The target is a NUDIX domain-containing protein from Propionibacteriaceae.

Target sequence: MSRRPLKFRHGARVLLVAGDEVLLVNDSDPGIPGSSWWVLPGGGIDPGERPDQAAVREVGEETGLNLGPGELVGPIATGIAIHGYSDRIRVQEEVIFRAVVERFAPDNAGWTQWERRRMKGMVWHPVESLPQPVWPSRLAELLTVPSGRIVDLGVREESSVPLSEHELREITDRGWVPG

Starting nanobody, numbered sequentially along the chain: QVQLVESGGGLVQAGDSLRLSCAASGRTSSVNPMGWFRQALGKEREFVAVIGWLGLATYYTDSVKGRFTISRDNAKNTVYLQMNSLKPEDTAVYYCARTSRLEDIDLTDESEYAYWGQGTQVTVSS

Predicted structure:
Amino acid sequence: MSRRPLKFRHGARVLLVAGDEVLLVNDSDPGIPGSSWWVLPGGGIDPGERPDQAAVREVGEETGLNLGPGELVGPIATGIAIHGYSDRIRVQEEVIFRAVVERFAPDNAGWTQWERRRMKGMVWHPVESLPQPVWPSRLAELLTVPSGRIVDLGVREESSVPLSEHELREITDRGWVPG
Amino acid sequence: QVQLVESGGGLVQAGDSLRLSCAASGRTSSVNPMGWFRQALGKEREFVAVIGWLGLATYYTDSVKGRFTISRDNAKNTVYLQMNSLKPEDTAVYYCARTSRLEDIDLTDESEYAYWGQGTQVTVSS
């Protein structure tokens, strides 16, 4: 049995809304041919950044949209995502913001070489027919979170290579406990 | 430019509780995980517990799980370690630490931590 290293990341993501559509990124695990899922734009927080700064930077890098910090609402959600990938298990403490924008054509010019291998595109999806799997699965609920409220998404698994029972027990037994 | 100061250590008996505090000062605006390590006399320093910035993600070494609880108060820039049901084996100098990196960190590896306090002694007598 191969033991995947356990890694931590703090991330910030943005629910970009245009009318009745949301912008999603089609992501994959290069170690699992044919893998595919849909995520919100976003990524890891850099040293010295606040989460809102990271959210703006990642949206710009991934989509080409230049948001001002005042255009973000939130955080509207927080939680822990456990990602089982082919090469590691990532425990991500994350915040999610929302921004209502005019619909635009996403521009992948800012993708890194690694992102180009992994990310397959960006597509506006109607909120009534979200693609599957989508991370987080409760994404549609976040569209209506009132100003000033934060939804607790809890601890959720979002994996290309699901955690074994042993791996999950190690994480939960060692005290990975939602807030 | 970050300074960490531990407090709350002392001499107690087996079964007692202690609460350690780690106050951070200086450039504390980033969202770094913070944790506790300990070093018993004659042994290598070992990981005890860590907490993410949001206070949601925590992780503990096996020997303290269920007895120790890590928490943080970001308004005070302070991290706490509540130590219950103390055992003689918990006797050590306890160090507070703060990570330097934020991307795909092994939180149990002390090389991930750039900032360290000077330590506080915890002694548990039988």
């Amino acid at each position: 049995m191969s033991r995947r290293p356990l890694k931590f990341r703090h991330g910030a993501r943005v629910l970009l809304v245009a009318g009745d559509e949301v912008l999603l990124v089609n992501d994959s695990d290069p170690g699992i041919p044919g893998s595919s899922w849909w995520v919100l734009p976003g990524g890891g927080i850099d040293p010295g950044e606040r989460p809102d700064q990271a959210a703006v930077r990642e949206v710009g890098e991934e989509t080409g949209l230049n948001l001002g910090p005042g255009e973000l609402v939130g955080p509207i959600a927080t939680g822990i995502a456990i990602h089982g990938y082919s090469d590691r298990i990532r425990v991500q403490e994350e915040v999610i913001f929302r921004a209502v924008v005019e619909r635009f054509a996403p521009d992948n010019a800012g993708w890194t070489q690694w992102e180009r291998r992994r990310m397959k595109g960006m597509v506006w999806h109607p909120v009534e027919s979200l693609p599957q799997p989508v991370w987080p699965s409760r994404l549609a609920e976040l569209l209506t979170v009132p100003s000033g409220r934060i939804v607790d998404l809890g601890v959720r698994e979002e994996s290309s290579v699901p955690l074994s029972e042993h791996e999950l027990r190690e994480i939960t037994d060692r005290g990975w406990v939602p807030g | 430019q970050v300074q960490l100061v531990e407090s709350g250590g002392g001499l107690v008996q087996a079964g007692d509780s202690l609460r350690l505090s780690c106050a951070a000062s200086g450039r504390t605006s980033s969202v770094n995980p913070m944790g506790w390590f300990r070093q018993a006399l004659g042994k290598e320093r070992e990981f005890v517990a860590v907490i993410g910035w949001l206070g949601l993600a925590t992780y503990y070494t096996d020997s303290v799980k269920g007895r120790f609880t890590i928490s943080r108060d970001n308004a005070k820039n302070t991290v706490y370690l509540q130590m219950n049901s103390l055992k003689p084996e918990d006797t050590a100098v306890y160090y507070c630490a703060r990570t330097s990196r934020l991307e795909d960190i092994d939180l149990t590896d002390e090389s991930e931590y750039a900032y360290w306090g000077q330590g506080t002694q915890v002694t548990v007598s039988s």

Every structure and outcome here is computed, and none rests on a binding measurement.

The first design changes the binder's leucine 54 to histidine in CDR2, where the leucine lies against the target's Glu93 and Val95. The result is a far poorer predicted binder. The nanobody docks differently, with the histidine beside target Phe8 and Trp176, so a polar ring may fit the original site badly. The starting sequence remains the template, the best design so far, on which each new one is built.

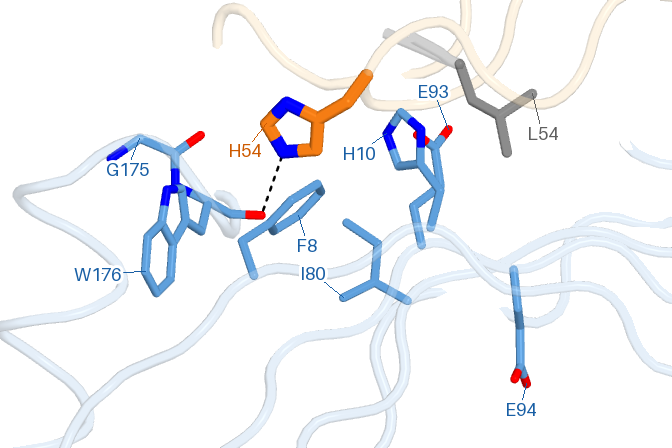
Leucine 54 to histidine near target Phe8, Glu93 and Trp176, with the old side chain gray, the new one orange and target residues blue. Here and below, any dashes link polar atoms that lie close in one sampled model; only those that persist from model to model count as bonds in the text.

Next come threonine 58 to aspartate in CDR2 and isoleucine 105 to valine in CDR3. The threonine hydrogen-bonds to the backbone of target Gly175, and the isoleucine pairs backbone to backbone with target Phe8. The pair is predicted to be very harmful and is dropped. No reliable complex emerges to show which replacement is responsible.

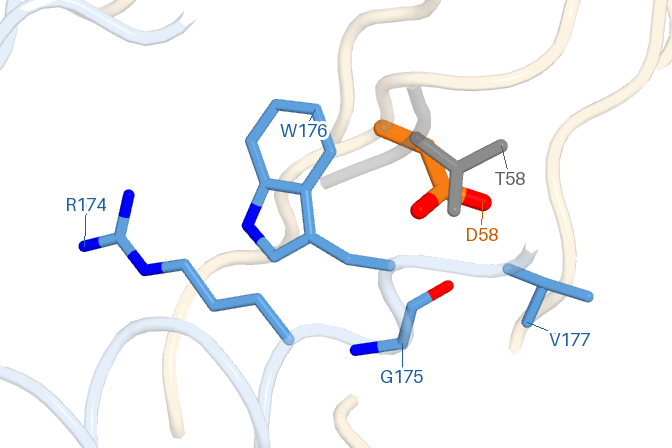
Threonine 58 to aspartate beside target Gly175 and Trp176.

Another design combines leucine 56 to glutamine with aspartate 104 to glutamine. In CDR2, Leu56 covers the target's Gly79, Ile80 and Glu93, while in CDR3, Asp104 forms salt bridges with target Arg88 and Arg90. This design ranks far lower, and its docking is uncertain. Losing either the hydrophobic contact or the negative charge could explain that.

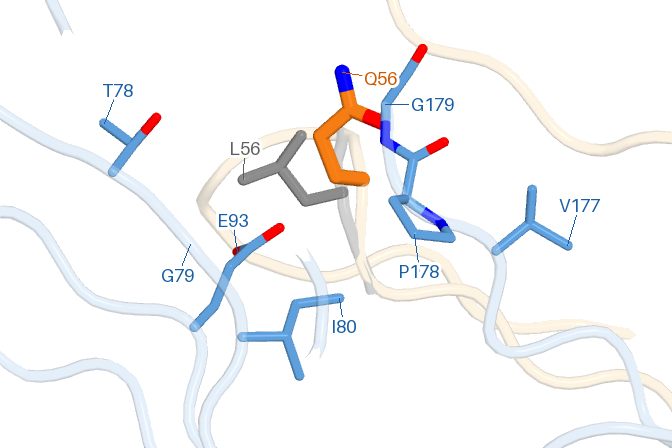
Leucine 56 to glutamine, overlaid on the template's pose near target Gly79, Ile80 and Glu93.

Leucine 54 to aspartate is tried with tyrosine 59 to leucine and leucine 102 to methionine. Leu54 meets target Glu93 and Val95, Tyr59 in CDR2 meets target Arg174 and Trp176, and Leu102 in CDR3 rests on target Asp46 and Pro47. Binding is predicted to weaken sharply, with no dependable pose. Repulsion between the new aspartate and Glu93 is one possible cause.

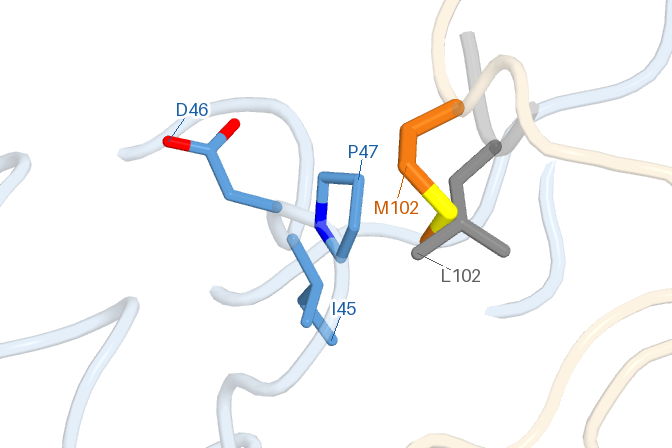
Leucine 102 to methionine beside target Ile45, Asp46 and Pro47.

The following design takes serine 30 to glycine, aspartate 104 to asparagine and aspartate 106 to glycine. Ser30 in CDR1 grazes target Gly48, Asp104 pairs with the target arginines, and Asp106 brushes target Leu6 and Lys7. A much weaker binder is expected, so the template stays. The model cannot place the nanobody reliably, perhaps because CDR3 loses negative charge opposite a basic surface.

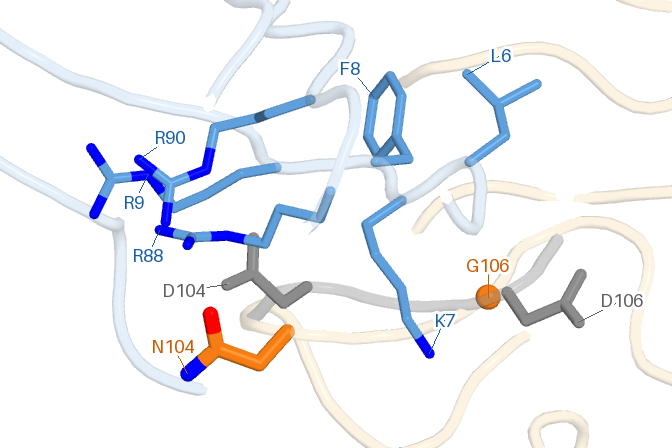
Aspartate 104 to asparagine and aspartate 106 to glycine, overlaid on the template's pose near target Lys7, Arg88 and Arg90.

Serine 30 to glycine now appears alone, at the position skimming target Gly48. It is predicted to be helpful, and this design becomes the template. The glycine also comes near target Glu49, too small a change in contact to explain the gain, though its backbone freedom may help CDR1 settle. The previous loss therefore probably comes from one or both aspartate replacements.

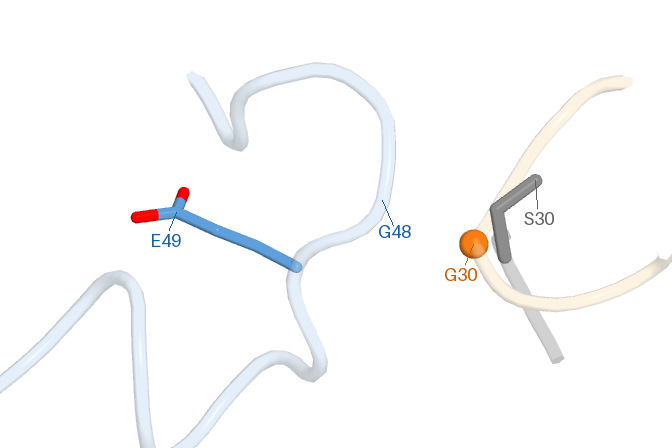
Serine 30 to glycine beside target Gly48 and Glu49.

In CDR2, glycine 52 to serine adds a side chain where the binder only brushes target Phe8, His10 and Glu93. The replacement is predicted to be harmless but no real help, and is not kept. The serine contacts Phe8 and hydrogen-bonds to Glu93, but the binder's Trp53 loses backbone hydrogen bonds to His10 and Glu93. Gain and loss seem to cancel.

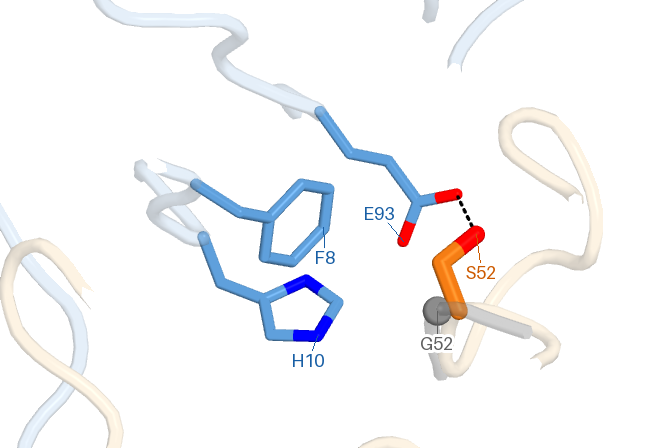
Glycine 52 to serine among target Phe8, His10 and Glu93.

Valine 31 to isoleucine is paired with leucine 54 to valine. In CDR1, Val31 nestles against target His10, Ile45 and Pro51, and Leu54 lies on target Glu93 and Val95. The design ranks far below the template and has no settled docking. Both replacements stay hydrophobic, which suggests that shape matters in at least one site.

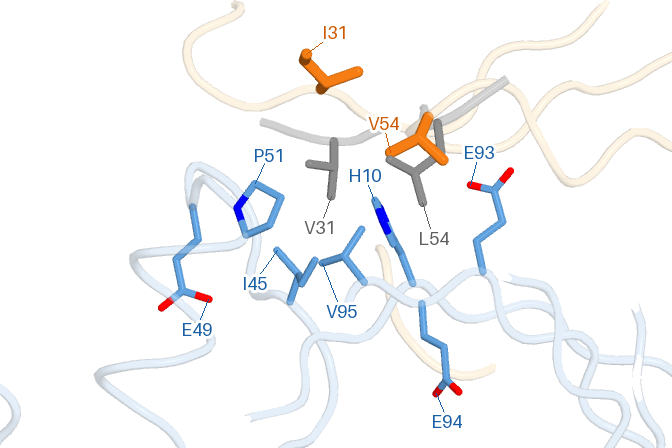
Valine 31 to isoleucine and leucine 54 to valine near target His10, Ile45, Pro51 and Val95.

Serine 29 to alanine, glycine 30 to isoleucine and leucine 56 to proline come together. The CDR1 residues lie lightly against target Gly48, while Leu56 covers target Ile80 and hydrogen-bonds through its backbone to target Glu93. The combination is predicted to weaken binding greatly, leaving no credible pose. Proline has no backbone NH to donate, though bulk at position 30 could also be responsible.

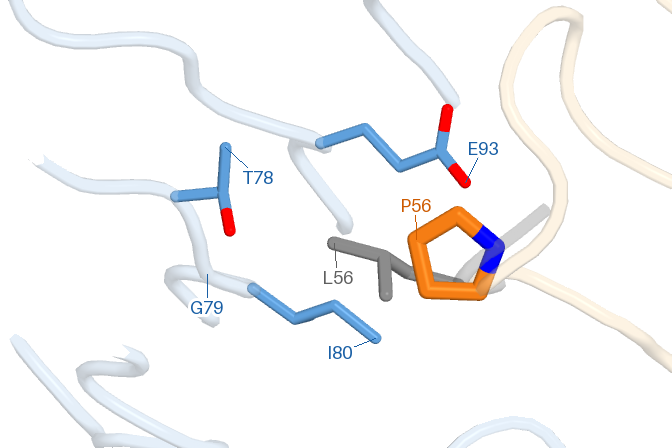
Leucine 56 to proline, overlaid on the template's pose near target Ile80 and Glu93.

Alanine 57 to valine joins tyrosine 59 to leucine in CDR2. The alanine sits among target Phe8, Glu93 and Trp176, and the tyrosine touches Trp176 and hydrogen-bonds to target Arg174. This is a better predicted binder, and both replacements enter the template. The valine also reaches target Ile80, while the leucine trades Arg174 for contact with target Gly175. Fuller hydrophobic packing may outweigh the lost hydrogen bonds, but neither replacement can be credited alone.

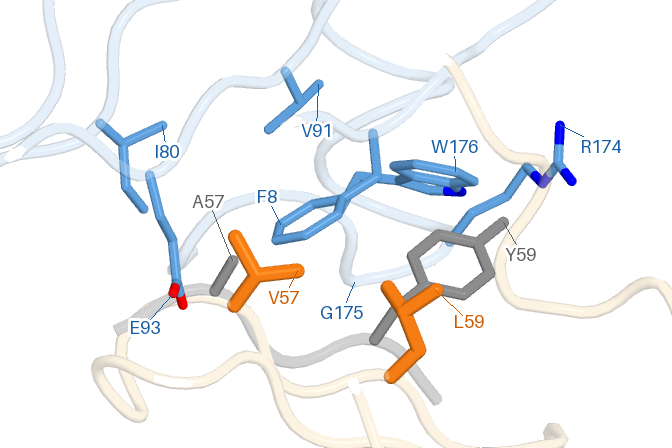
Alanine 57 to valine and tyrosine 59 to leucine near target Phe8, Ile80 and Trp176.

Threonine 58 to asparagine alters a binder residue that now only skims target Gly175. The ranking is essentially unchanged, and the threonine stays. The asparagine makes the same faint contact, so this position seems to contribute little here.

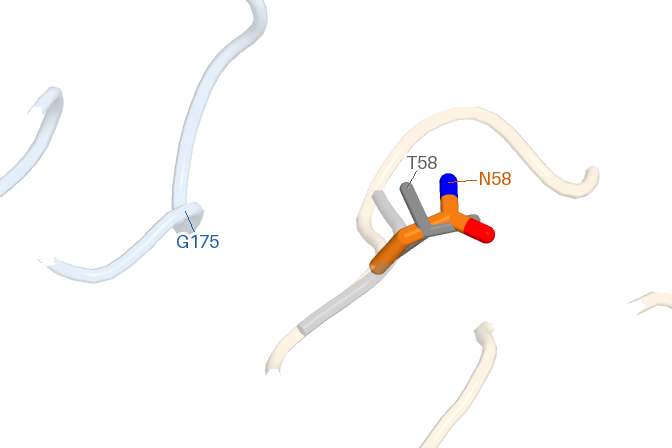
Threonine 58 to asparagine beside target Gly175.

Aspartate 104 to glycine removes the side chain that lies along target Lys7 and pairs with target Arg88 and Arg90. It is predicted to be harmful and is set aside. The backbone pairing with target Phe8 survives, but the salt bridges and the Lys7 contact vanish. This lone replacement suggests that the acidic side chain itself matters.

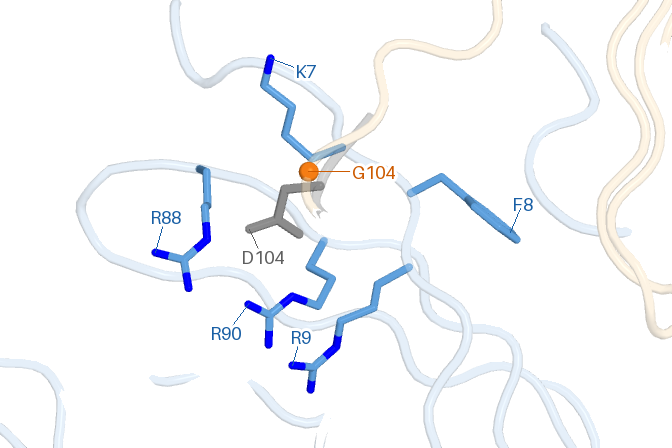
Aspartate 104 to glycine near target Lys7, Phe8, Arg88 and Arg90.

Glutamate 103 to tyrosine accompanies aspartate 104 to glutamine. Glu103 forms salt bridges with target Arg9 and Arg90, next to those of Asp104. The design is expected to be a far weaker binder, and no trustworthy complex is found. Neutralizing both acids probably leaves the arginine cluster without a partner.

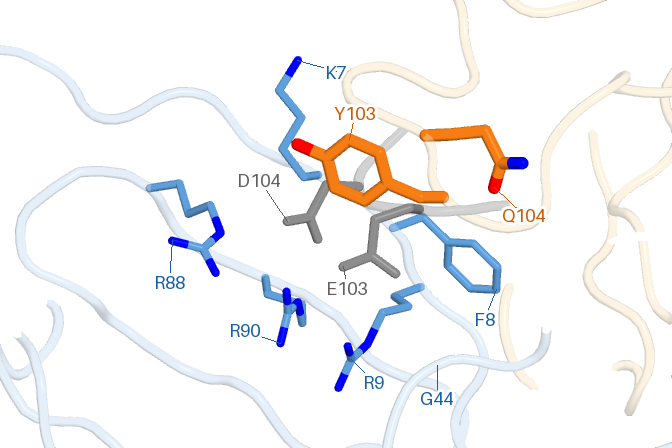
Glutamate 103 to tyrosine and aspartate 104 to glutamine, overlaid on the template's pose near target Arg9, Arg88 and Arg90.

Asparagine 32 to tyrosine comes with glycine 52 to serine and leucine 59 to threonine. Asn32 in CDR1 has no lasting target contact, Gly52 grazes target Phe8 and Glu93, and Leu59 rests on target Gly175 and Trp176. Together they are predicted to strengthen binding, and all pass into the template. The tyrosine hydrogen-bonds to the backbone of target Gly48, the serine to Glu93, and the threonine to the backbone of target Arg174 while keeping the leucine's contacts. Since the serine alone made no difference earlier, the gain may depend on the other replacements.

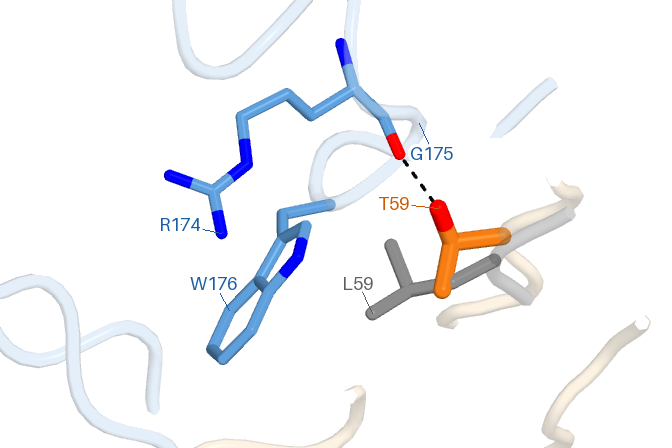
Leucine 59 to threonine beside target Arg174, Gly175 and Trp176.

Threonine 59 to tyrosine is combined with leucine 102 to asparagine and aspartate 104 to valine. The old residues hold the target's Arg174 backbone, its Asp46 and Pro47, and its Arg88 and Arg90, respectively. This design ranks much lower. The asparagine gains hydrogen bonds to the backbone of target Ile45 and Asp46, and the valine leans on target Phe8. These apparently cannot offset the lost salt bridges and the tyrosine's loss of contact with target Arg174 and Trp176.

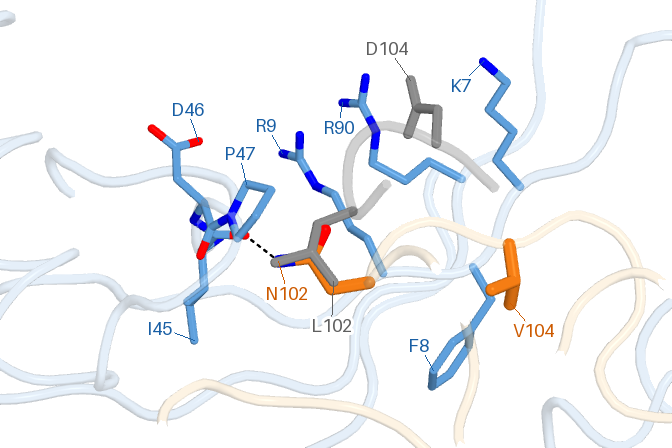
Leucine 102 to asparagine and aspartate 104 to valine near target Phe8, Ile45, Asp46 and Arg90.

Serine 52 to threonine, leucine 56 to histidine and leucine 107 to tyrosine form another design. Ser52 hydrogen-bonds to target Glu93, Leu56 covers target Ile80, and Leu107 in CDR3 touches target Phe8 and Trp176. The prediction is a much poorer binder with no convincing pose. Each new side chain is larger, so crowding is plausible.

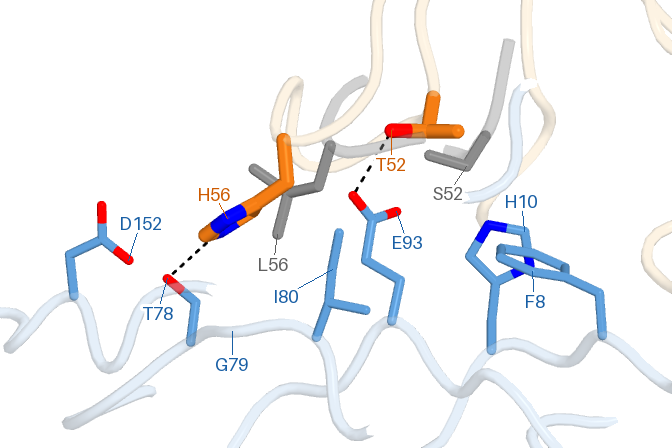
Serine 52 to threonine and leucine 56 to histidine near target Phe8, Ile80 and Glu93.

Serine 29 to threonine is tried with isoleucine 105 to threonine. The serine brushes target Gly48, and the isoleucine now meets target Phe8 with both backbone and side chain. Predicted binding weakens, and the template stands. Thr29 makes the same light contact, whereas Thr105 keeps the backbone pairing but loses the packing on Phe8, the likelier cause.

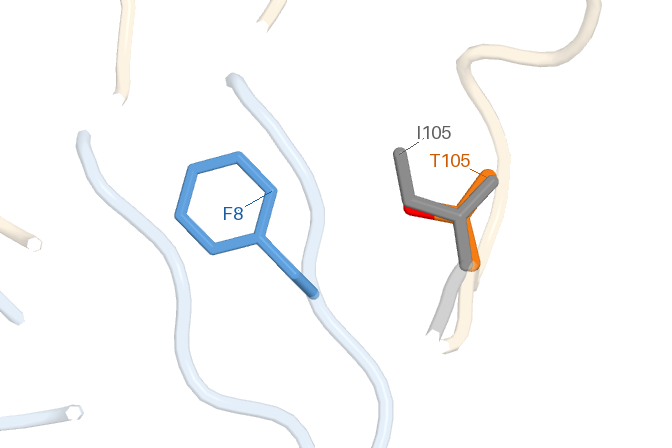
Isoleucine 105 to threonine beside target Phe8.

The best design overall differs from the start by Gly30, Tyr32, Ser52, Val57 and Thr59. It is a far better predicted binder, with a confidently modelled interface.

Final sequence: QVQLVESGGGLVQAGDSLRLSCAASGRTSGVYPMGWFRQALGKEREFVAVISWLGLVTTYTDSVKGRFTISRDNAKNTVYLQMNSLKPEDTAVYYCARTSRLEDIDLTDESEYAYWGQGTQVTVSS

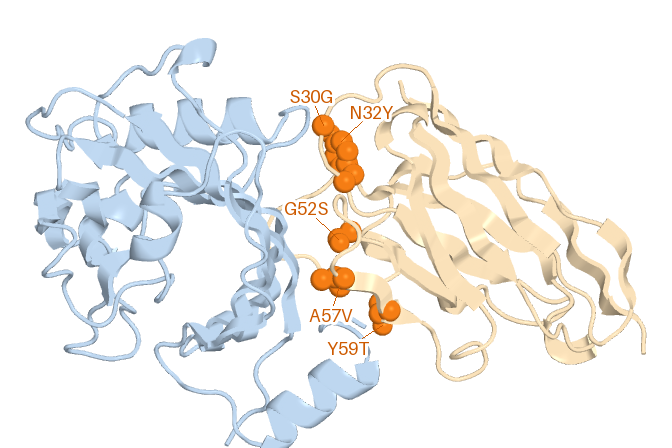
The final complex, with the target pale blue, the binder pale orange and side chains that differ from the start as orange spheres.

The predictions favor hydrophobic cover for the target's Phe8, Ile80 and Trp176, supplied by binder Pro33, Leu56, Val57, Ile105 and Leu107. They favor aspartate at binder position 104, facing target Arg88 and Arg90, and a CDR2 backbone free to hydrogen-bond to target Glu93. Around the edge, the preferred binder has Gly30 and Tyr32 near target Gly48, Val31 against target His10, Ile45 and Pro51, and Thr59 reaching the backbone of target Arg174. They argue against neutralizing Asp104 or putting histidine at position 54. Other replacements at 54 and 56, and a polar side chain at 105, also look best avoided, although these appear only in combinations.